Redesigning an antibody Fv against a restriction endonuclease

The target, a restriction endonuclease sequence from Actinomycetes: MSRTTVLYDPDGHIEAELPLDRTTHQCLIKAVLAWKGDPGLQAADYHQIALQLTGAARSVATDVRRAAGRLPERRAARALAEYVLDDADQRLAAPLEGTAGCAQERARIVRSLYERLDRLTELAPAPAS

The starting Fv: VH: EVQLVQSGAEVKKPGSSVKVSCKASGGTFSRYRISWVRQAPGQGLEWMGVIYVGPGTTNYAQKFQGRVTITADESTSTAYMELSSLRSEDTAVYYCARSDVLPPGVPSWGQGTLVTVSS VL: NFMLTQPHSVSESPGKTVTISCTRSSGDIEDLIIQWYQQRPGSAPTTVIYEWDRRPSGVPDRFSGSIDSSSNSASLTISGLKTEDEADYYCQSRGLRGDPDVFGGGTKLTVL

Computed backbone of the complex, before any changes:
Amino acid sequence: MSRTTVLYDPDGHIEAELPLDRTTHQCLIKAVLAWKGDPGLQAADYHQIALQLTGAARSVATDVRRAAGRLPERRAARALAEYVLDDADQRLAAPLEGTAGCAQERARIVRSLYERLDRLTELAPAPAS
Amino acid sequence: EVQLVQSGAEVKKPGSSVKVSCKASGGTFSRYRISWVRQAPGQGLEWMGVIYVGPGTTNYAQKFQGRVTITADESTSTAYMELSSLRSEDTAVYYCARSDVLPPGVPSWGQGTLVTVSS
Amino acid sequence: NFMLTQPHSVSESPGKTVTISCTRSSGDIEDLIIQWYQQRPGSAPTTVIYEWDRRPSGVPDRFSGSIDSSSNSASLTISGLKTEDEADYYCQSRGLRGDPDVFGGGTKLTVL
């Protein structure tokens, strides 16, 4: 149960500035993407969940951008990260809606950003000493 | 998963042109990178060129520069490859292939289009 | 400008492991996105590895990809060989930022 005490943050601006909490994000992503049919939430609940996932996406994107920026400009892993970041920015520009679909789309964005962050770490290791 | 369905086989005379279509389904077509690759009988895969569908940016292999034109129509989710001034050595199976870095990111191939150039 | 060099053919017995190399002639292999395709006679190629080491859904985990900067090469490894794995295999550099794609010459895998 990954519950944080957070001030009221309907637009996700404060949450986007918080330190990266991967365990909380991954638990939320897993729960949201596991929905089958109608989970029976109200539009306001879907909206709040989507808002939390938007903040998570912006936080992870910041880390992806930083990790990619440390690689040489020619490196393939950097170019892939830049494509993923651009795609995430475009998808996050869509209006935030109180629907299960919007929440699930935002969860997919966060998941893709974490996958890219992990790949940057794996594919850009220091040479063996 | 993205599926790519190409137009049917063609028989062409030397000096003519051929235009092969590649219809994509699934995903977001404007974010695709589509390559055209051909394979002459008994030979390996030969890259012809690429289009980035959204910006419309293309790059052609030097061998085909001036003879190949690659286009995309977002309204029909269809890419096209036109090869002009056909010669008998252009007889090949022509493939479109999506190579994309974004989800769904799995590269996929069309079924191929046989173009036979004979007099 | 560079080439990707593959062995012309490799063979191995069912149940064994084979590795197909893909060596970059100039520049660093790490600057390329490497992908691998399987092509059976009369069929279109299909993707067995993308983004260096990722498998599409439906591709068995006995297929794996790797990069080795010291040899400036990528490798496709197929373990637990089956007769159905007999095919031509191509490595490819997927172009970045408008760069052209580059295909290796292909490798015929024979399963004896």

The site was largely helical. Target Ala76, Ala77, Ala79, Leu80, Tyr83 and Val84 formed a hydrophobic patch, bordered by charged residues including Asp87, Arg116, Arg119 and the loop residues Arg74 and Arg75. Antibody residues are marked HC (heavy chain) or LC (light chain), and unmarked residues belong to the target. Numbering runs sequentially along each chain. All structures and binding effects here were computed, not measured in a laboratory.

1. Per the model, binding after LC Leu32Tyr, Asp53Tyr and Leu96Met moved sharply downward from the start. LC Asp53 had formed a salt bridge with Arg119, LC Leu96 had rested on Ala76 and Ala79, and LC Leu32 had grazed Ala76. The variant could not be placed reliably, so the lost charge pair was only a possible cause.

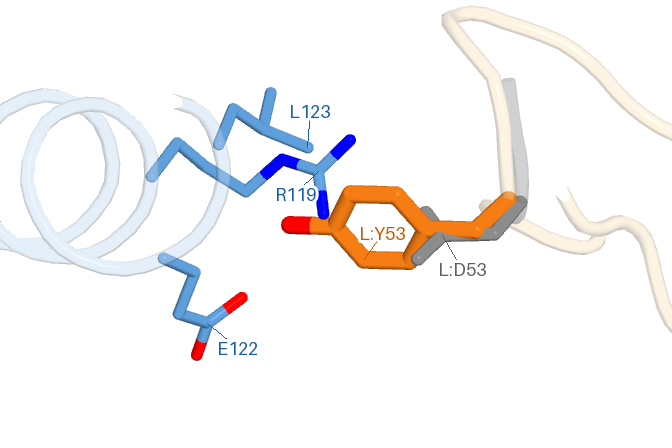
LC Asp53Tyr, overlaid on the earlier pose near Arg119, Glu122 and Leu123, with the old side chain gray, the new orange and target residues blue. The close-ups each come from a single predicted structure, whose polar contacts are dashed; the text counts only contacts that most of the models share.

2. Under LC Trp52Phe and Arg54Glu, the predicted interface became neither stronger nor weaker. In CDR-L2, the smaller ring kept Ala76 but lost Ala77. The charge reversal removed a positive charge near Arg116 and traded a salt bridge with Glu115 for one with Arg119. Gains and losses may have cancelled, and neither swap was kept.

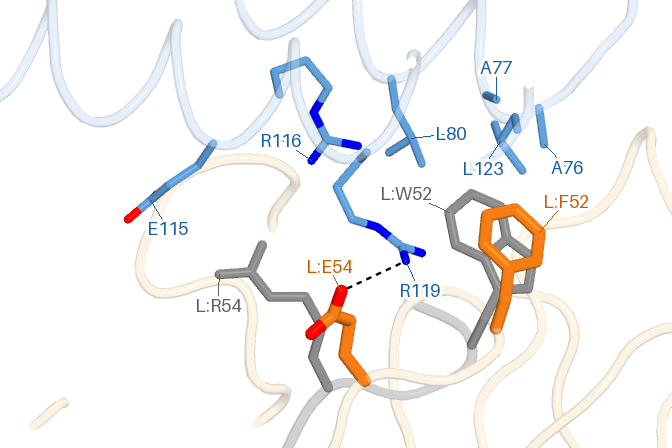
LC Trp52Phe and Arg54Glu with Ala76, Ala77, Glu115, Arg116 and Arg119.

3. For HC Arg31Asn, the computed call was better. This CDR-H1 residue gave up a salt bridge with Asp87 and merely brushed Arg108. Among other shifts, HC Pro103 gained Leu80 and LC Asp28 paired with Arg75. Removing a positive charge may have eased the fit against an arginine-rich surface. The swap was carried forward.

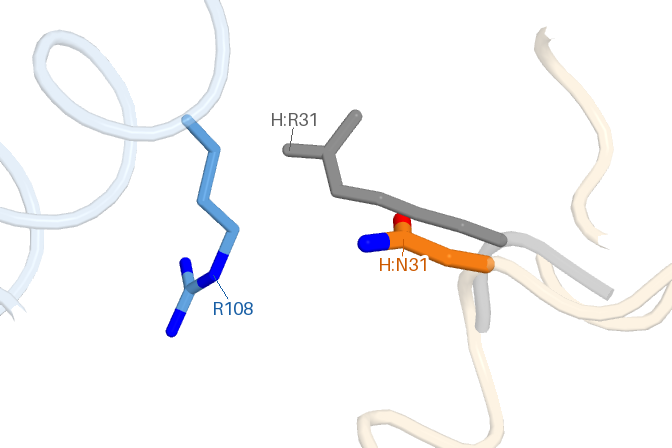
HC Arg31Asn near Arg108, with the old binder overlaid on the new pose.

4. With LC Trp52Val, modelled binding dropped below that of the best design so far. Tryptophan had covered Ala76, Ala77 and Leu80, whereas valine only grazed Arg119. The short, branched side chain probably could not reach the patch.

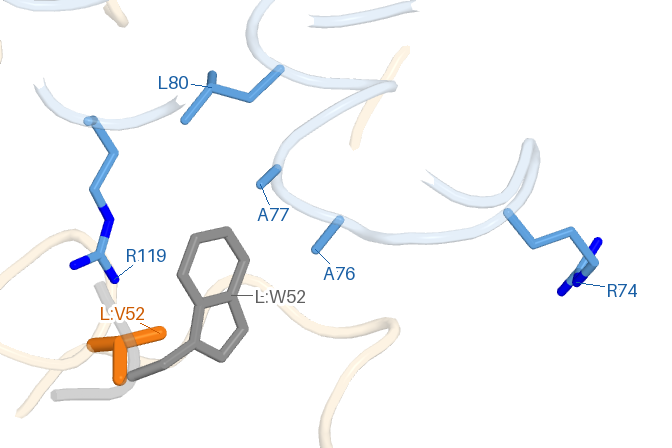
LC Trp52Val with Ala76, Ala77, Leu80 and Arg119.

5. Against the same baseline, HC Pro103Ile with LC Glu51Met and Trp52Tyr greatly lowered predicted affinity. HC Pro103 had lain against Leu80 and Tyr83, and LC Trp52 against the same patch. LC Glu51 had made a salt bridge with Arg116 and a backbone hydrogen bond to Arg119. No dependable pose emerged to show which change mattered.

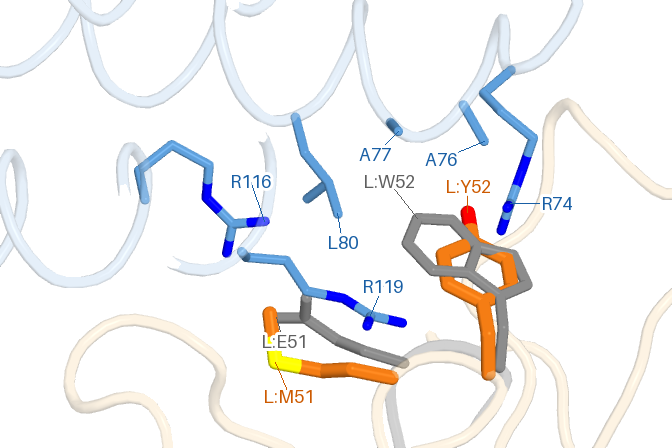
LC Glu51Met and Trp52Tyr, overlaid on the earlier pose near Ala76, Leu80, Arg116 and Arg119.

6. The LC Asp31Glu and Leu96Phe variant was predicted to bind much like the best design so far. The longer acid moved its salt bridge from Arg75 to Arg74, while phenylalanine kept Ala79 and Leu80 but lost Tyr83. Preserving charge and hydrophobicity apparently sufficed, but neither swap was kept.

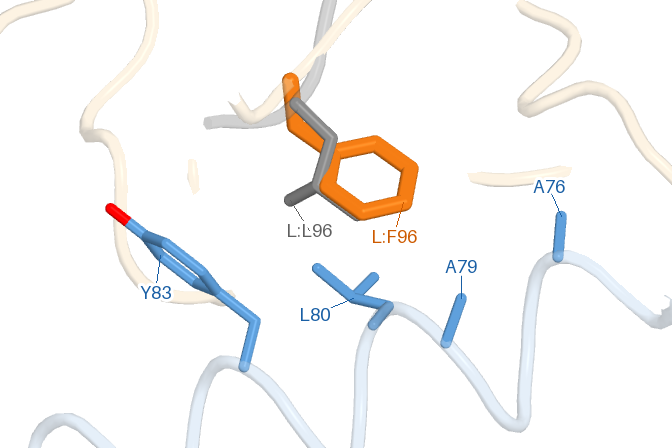
LC Leu96Phe with Ala76, Ala79, Leu80 and Tyr83.

7. Per the model, binding after HC Leu102Tyr and LC Ile33Trp moved downward. The tyrosine, in CDR-H3, retained Tyr83 and Asp87 but lost Val84, while the tryptophan still met Leu80. The pose shifted, suggesting that one or both rings were too bulky for the earlier fit.

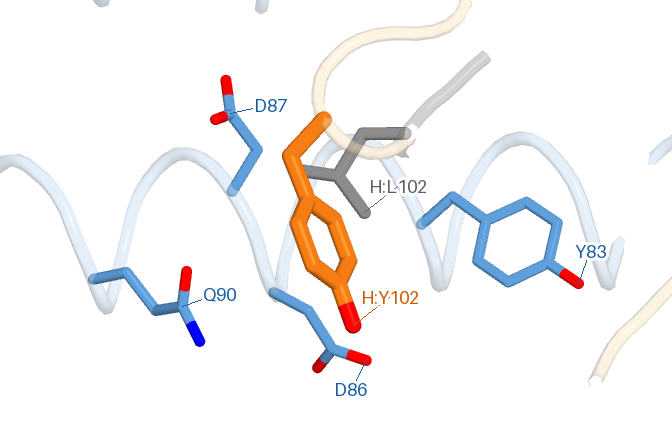
HC Leu102Tyr near Tyr83, Asp86 and Asp87, with the old binder overlaid on the new pose.

8. Under HC Pro103Gly with LC Asp28Ser and Glu51Asp, the predicted interface became much weaker. Glycine lost proline's packing against Leu80 and Tyr83, and serine lost the salt bridge with Arg75. The shorter LC Asp51 still paired with Arg116 but lacked the hydrogen bond to Arg119. Any of these losses could have contributed.

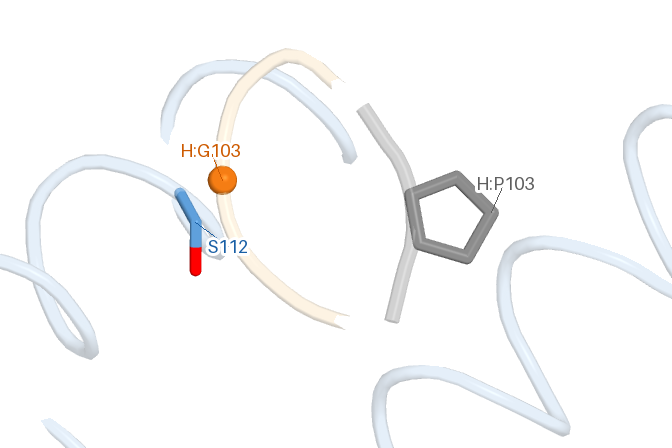
HC Pro103Gly near Ser112, with the old binder overlaid on the new pose.

9. For HC Arg33Tyr and Pro103Asp, the computed call was better. HC Tyr33 settled against Tyr83, where arginine had made no lasting contact. HC Asp103 gave up Leu80 and Tyr83 without finding a steady partner, so proline's packing appeared dispensable here. The aromatic contact or the more negative charge may have helped. Both swaps were carried forward.

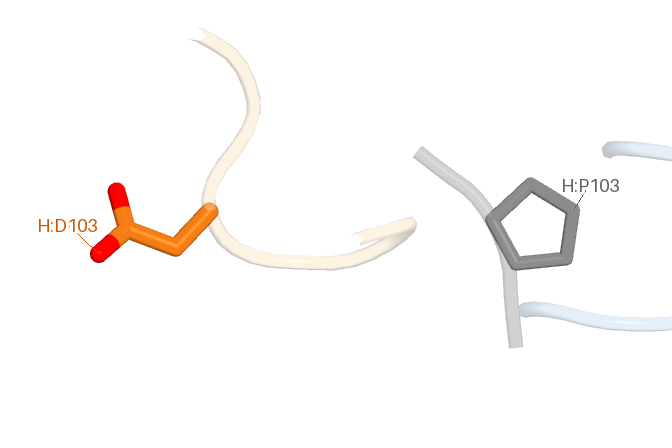
HC Pro103Asp, with the old binder overlaid on the new pose and no target residue close enough to draw.

10. With LC Glu51Trp and Arg97His, modelled binding dropped far below that of the new best design. Tryptophan touched Leu80 and Arg116 but lost the salt bridge with Arg116 and the hydrogen bond to Arg119. Histidine kept Tyr83 but lost the salt bridge with Asp86. Packing alone seemed a poor substitute for these polar contacts.

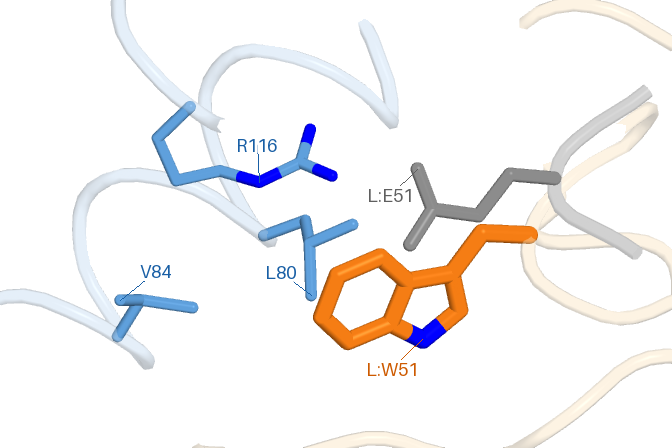
LC Glu51Trp with Leu80, Val84 and Arg116.

11. With the best design so far as the baseline, LC Trp52Leu and Arg54Trp lowered predicted affinity. Leucine lost Ala76 and Ala77, as valine had, again suggesting a need for a ring. LC Trp54 still lay against Arg119 but could not replace arginine's salt bridge, by then made with Glu122.

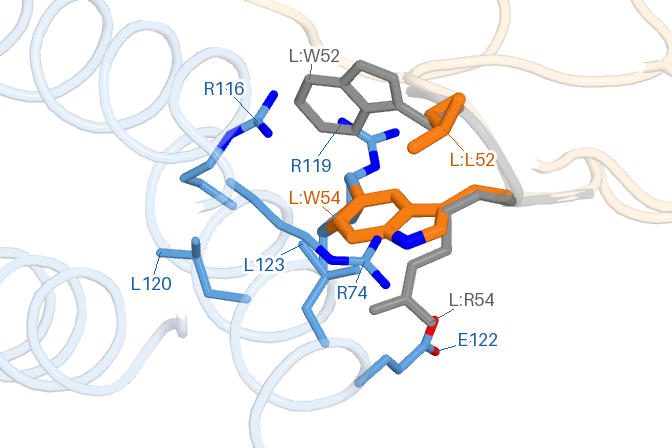
LC Arg54Trp and Trp52Leu near Arg119, Glu122 and Leu123, with the old binder overlaid on the new pose.

12. The LC Glu51Leu, Trp52Leu and Arg97His variant was predicted to be a far weaker binder. It replaced the charged partners of Arg116 and Asp86, along with the ring covering Ala76 and Ala77. Those losses plausibly added up, although the pose was too uncertain to reveal new contacts.

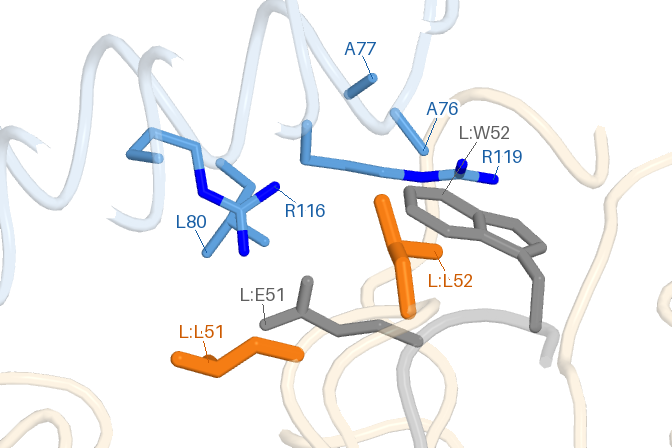
LC Glu51Leu and Trp52Leu with Ala76, Ala77, Leu80, Arg116 and Arg119.

13. Per the model, binding after LC Asp28Glu moved neither up nor down appreciably. This CDR-L1 residue lost its salt bridge with Arg74 and found no stable replacement, suggesting that the pair contributed little. The swap was not kept.

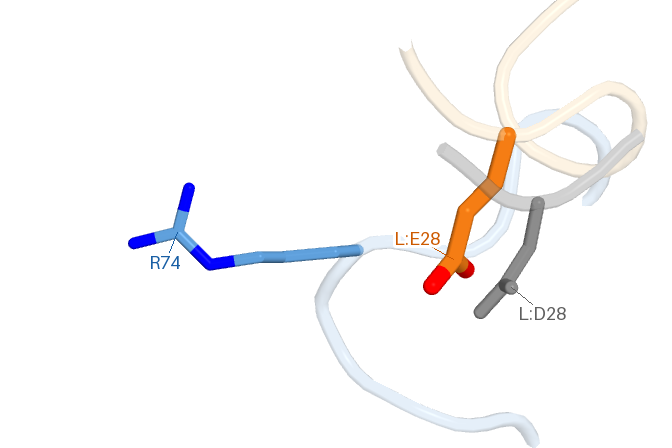
LC Asp28Glu with Arg74.

14. Under HC Thr57Asp, Val101Ile and Leu102Met, the predicted interface stayed about as strong. Isoleucine added Val84 to its Tyr83 contact. Methionine kept Arg91 and added Asp87, Ile109 and a backbone hydrogen bond to Ser112. HC position 57 had no steady partner either way. The added contacts did not explain the flat result, and the swaps were dropped.

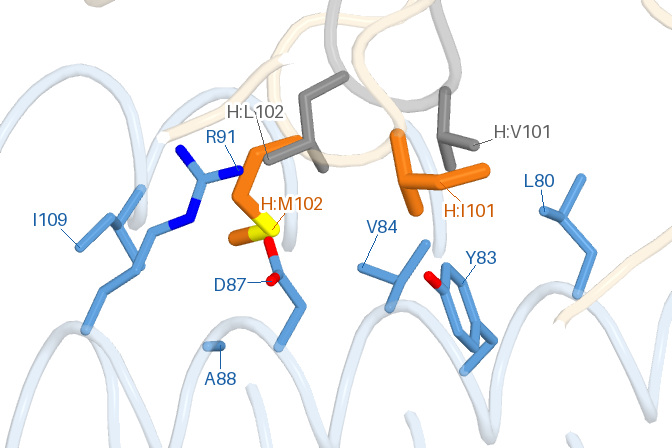
HC Leu102Met and Val101Ile with Tyr83, Val84, Asp87, Arg91 and Ile109.

15. For HC Gly56Asp with LC Leu96Ile and Gly98Ser, the computed call was better. In CDR-L3, isoleucine exchanged Leu80 for Ala76 while keeping Ala79 and Tyr83. Neither glycine replacement made steady contact, although either might have stiffened its loop. Elsewhere, HC Asn31 gained a hydrogen bond to Glu105 and HC Leu102 reached Ala88, while HC Tyr33 left Tyr83. No single swap could be credited, and all three were carried forward.

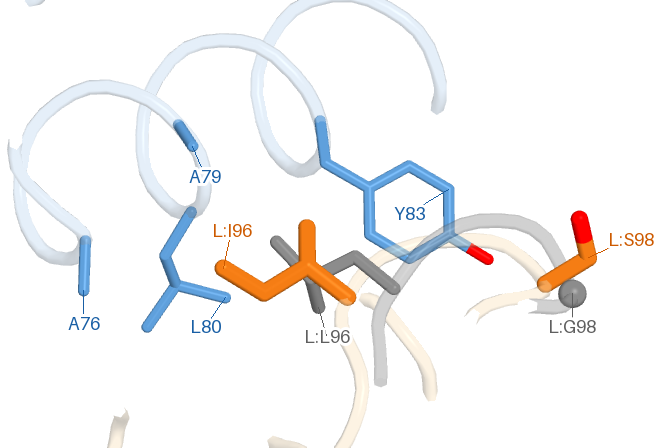
LC Leu96Ile and Gly98Ser with Ala76, Ala79, Leu80 and Tyr83.

16. With HC Thr28Val and Asn31Arg, modelled binding dropped. Valine lost a faint contact with Glu105. Arginine turned the hydrogen bond to Glu105 into a salt bridge and still lay against Arg91, but HC Asp100 lost its salt bridge with Arg91 and HC Leu102 left Val84. In keeping with trial 3, a positive charge here may have disturbed neighboring contacts.

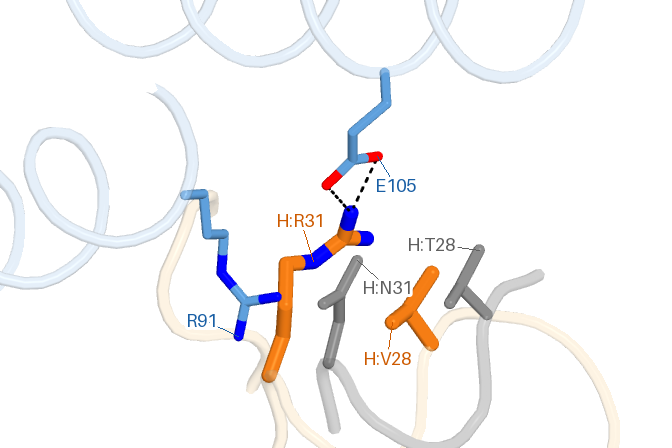
HC Asn31Arg and Thr28Val with Arg91 and Glu105.

The best design overall came from trial 15 and was predicted to bind far better than the start, with a confidently modelled interface. It carried HC Arg31Asn, Arg33Tyr, Gly56Asp and Pro103Asp, plus LC Leu96Ile and Gly98Ser.

Its sequence: VH: EVQLVQSGAEVKKPGSSVKVSCKASGGTFSNYYISWVRQAPGQGLEWMGVIYVGPDTTNYAQKFQGRVTITADESTSTAYMELSSLRSEDTAVYYCARSDVLDPGVPSWGQGTLVTVSS VL: NFMLTQPHSVSESPGKTVTISCTRSSGDIEDLIIQWYQQRPGSAPTTVIYEWDRRPSGVPDRFSGSIDSSSNSASLTISGLKTEDEADYYCQSRGIRSDPDVFGGGTKLTVL

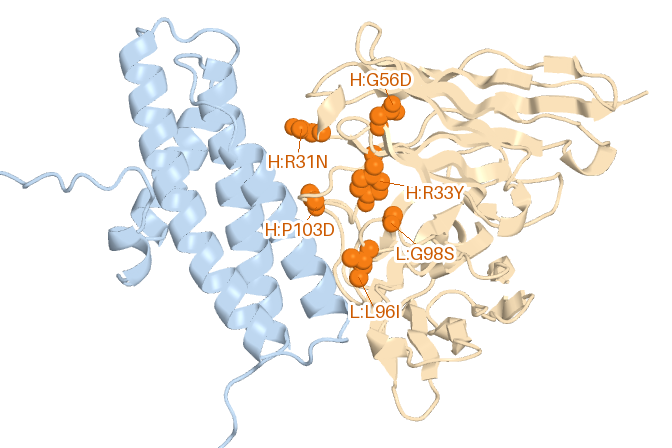
The final complex, with the target pale blue, the binder pale orange and side chains that differ from the start as orange spheres.

The predictions favored hydrophobic cover for the helical patch, ringed by complementary charges. Medium-sized nonpolar side chains at HC 101, HC 102, LC 33 and LC 96 supplied that cover, together with an aromatic at LC 52. Around them, LC Glu51 paired with Arg116, LC Asp53 with Arg119, LC Arg54 with Glu122, LC Arg97 with Asp86 and HC Asp100 with Arg91. Neutral, polar asparagine suited HC 31.

The predictions disfavored arginine at HC 31 and aliphatic residues at LC 52. On the evidence of combined swaps only, they also argued against bulky rings at HC 102 and LC 33, and against replacing LC Asp53, LC Arg97 or especially LC Glu51, whose every replacement came with a large predicted loss.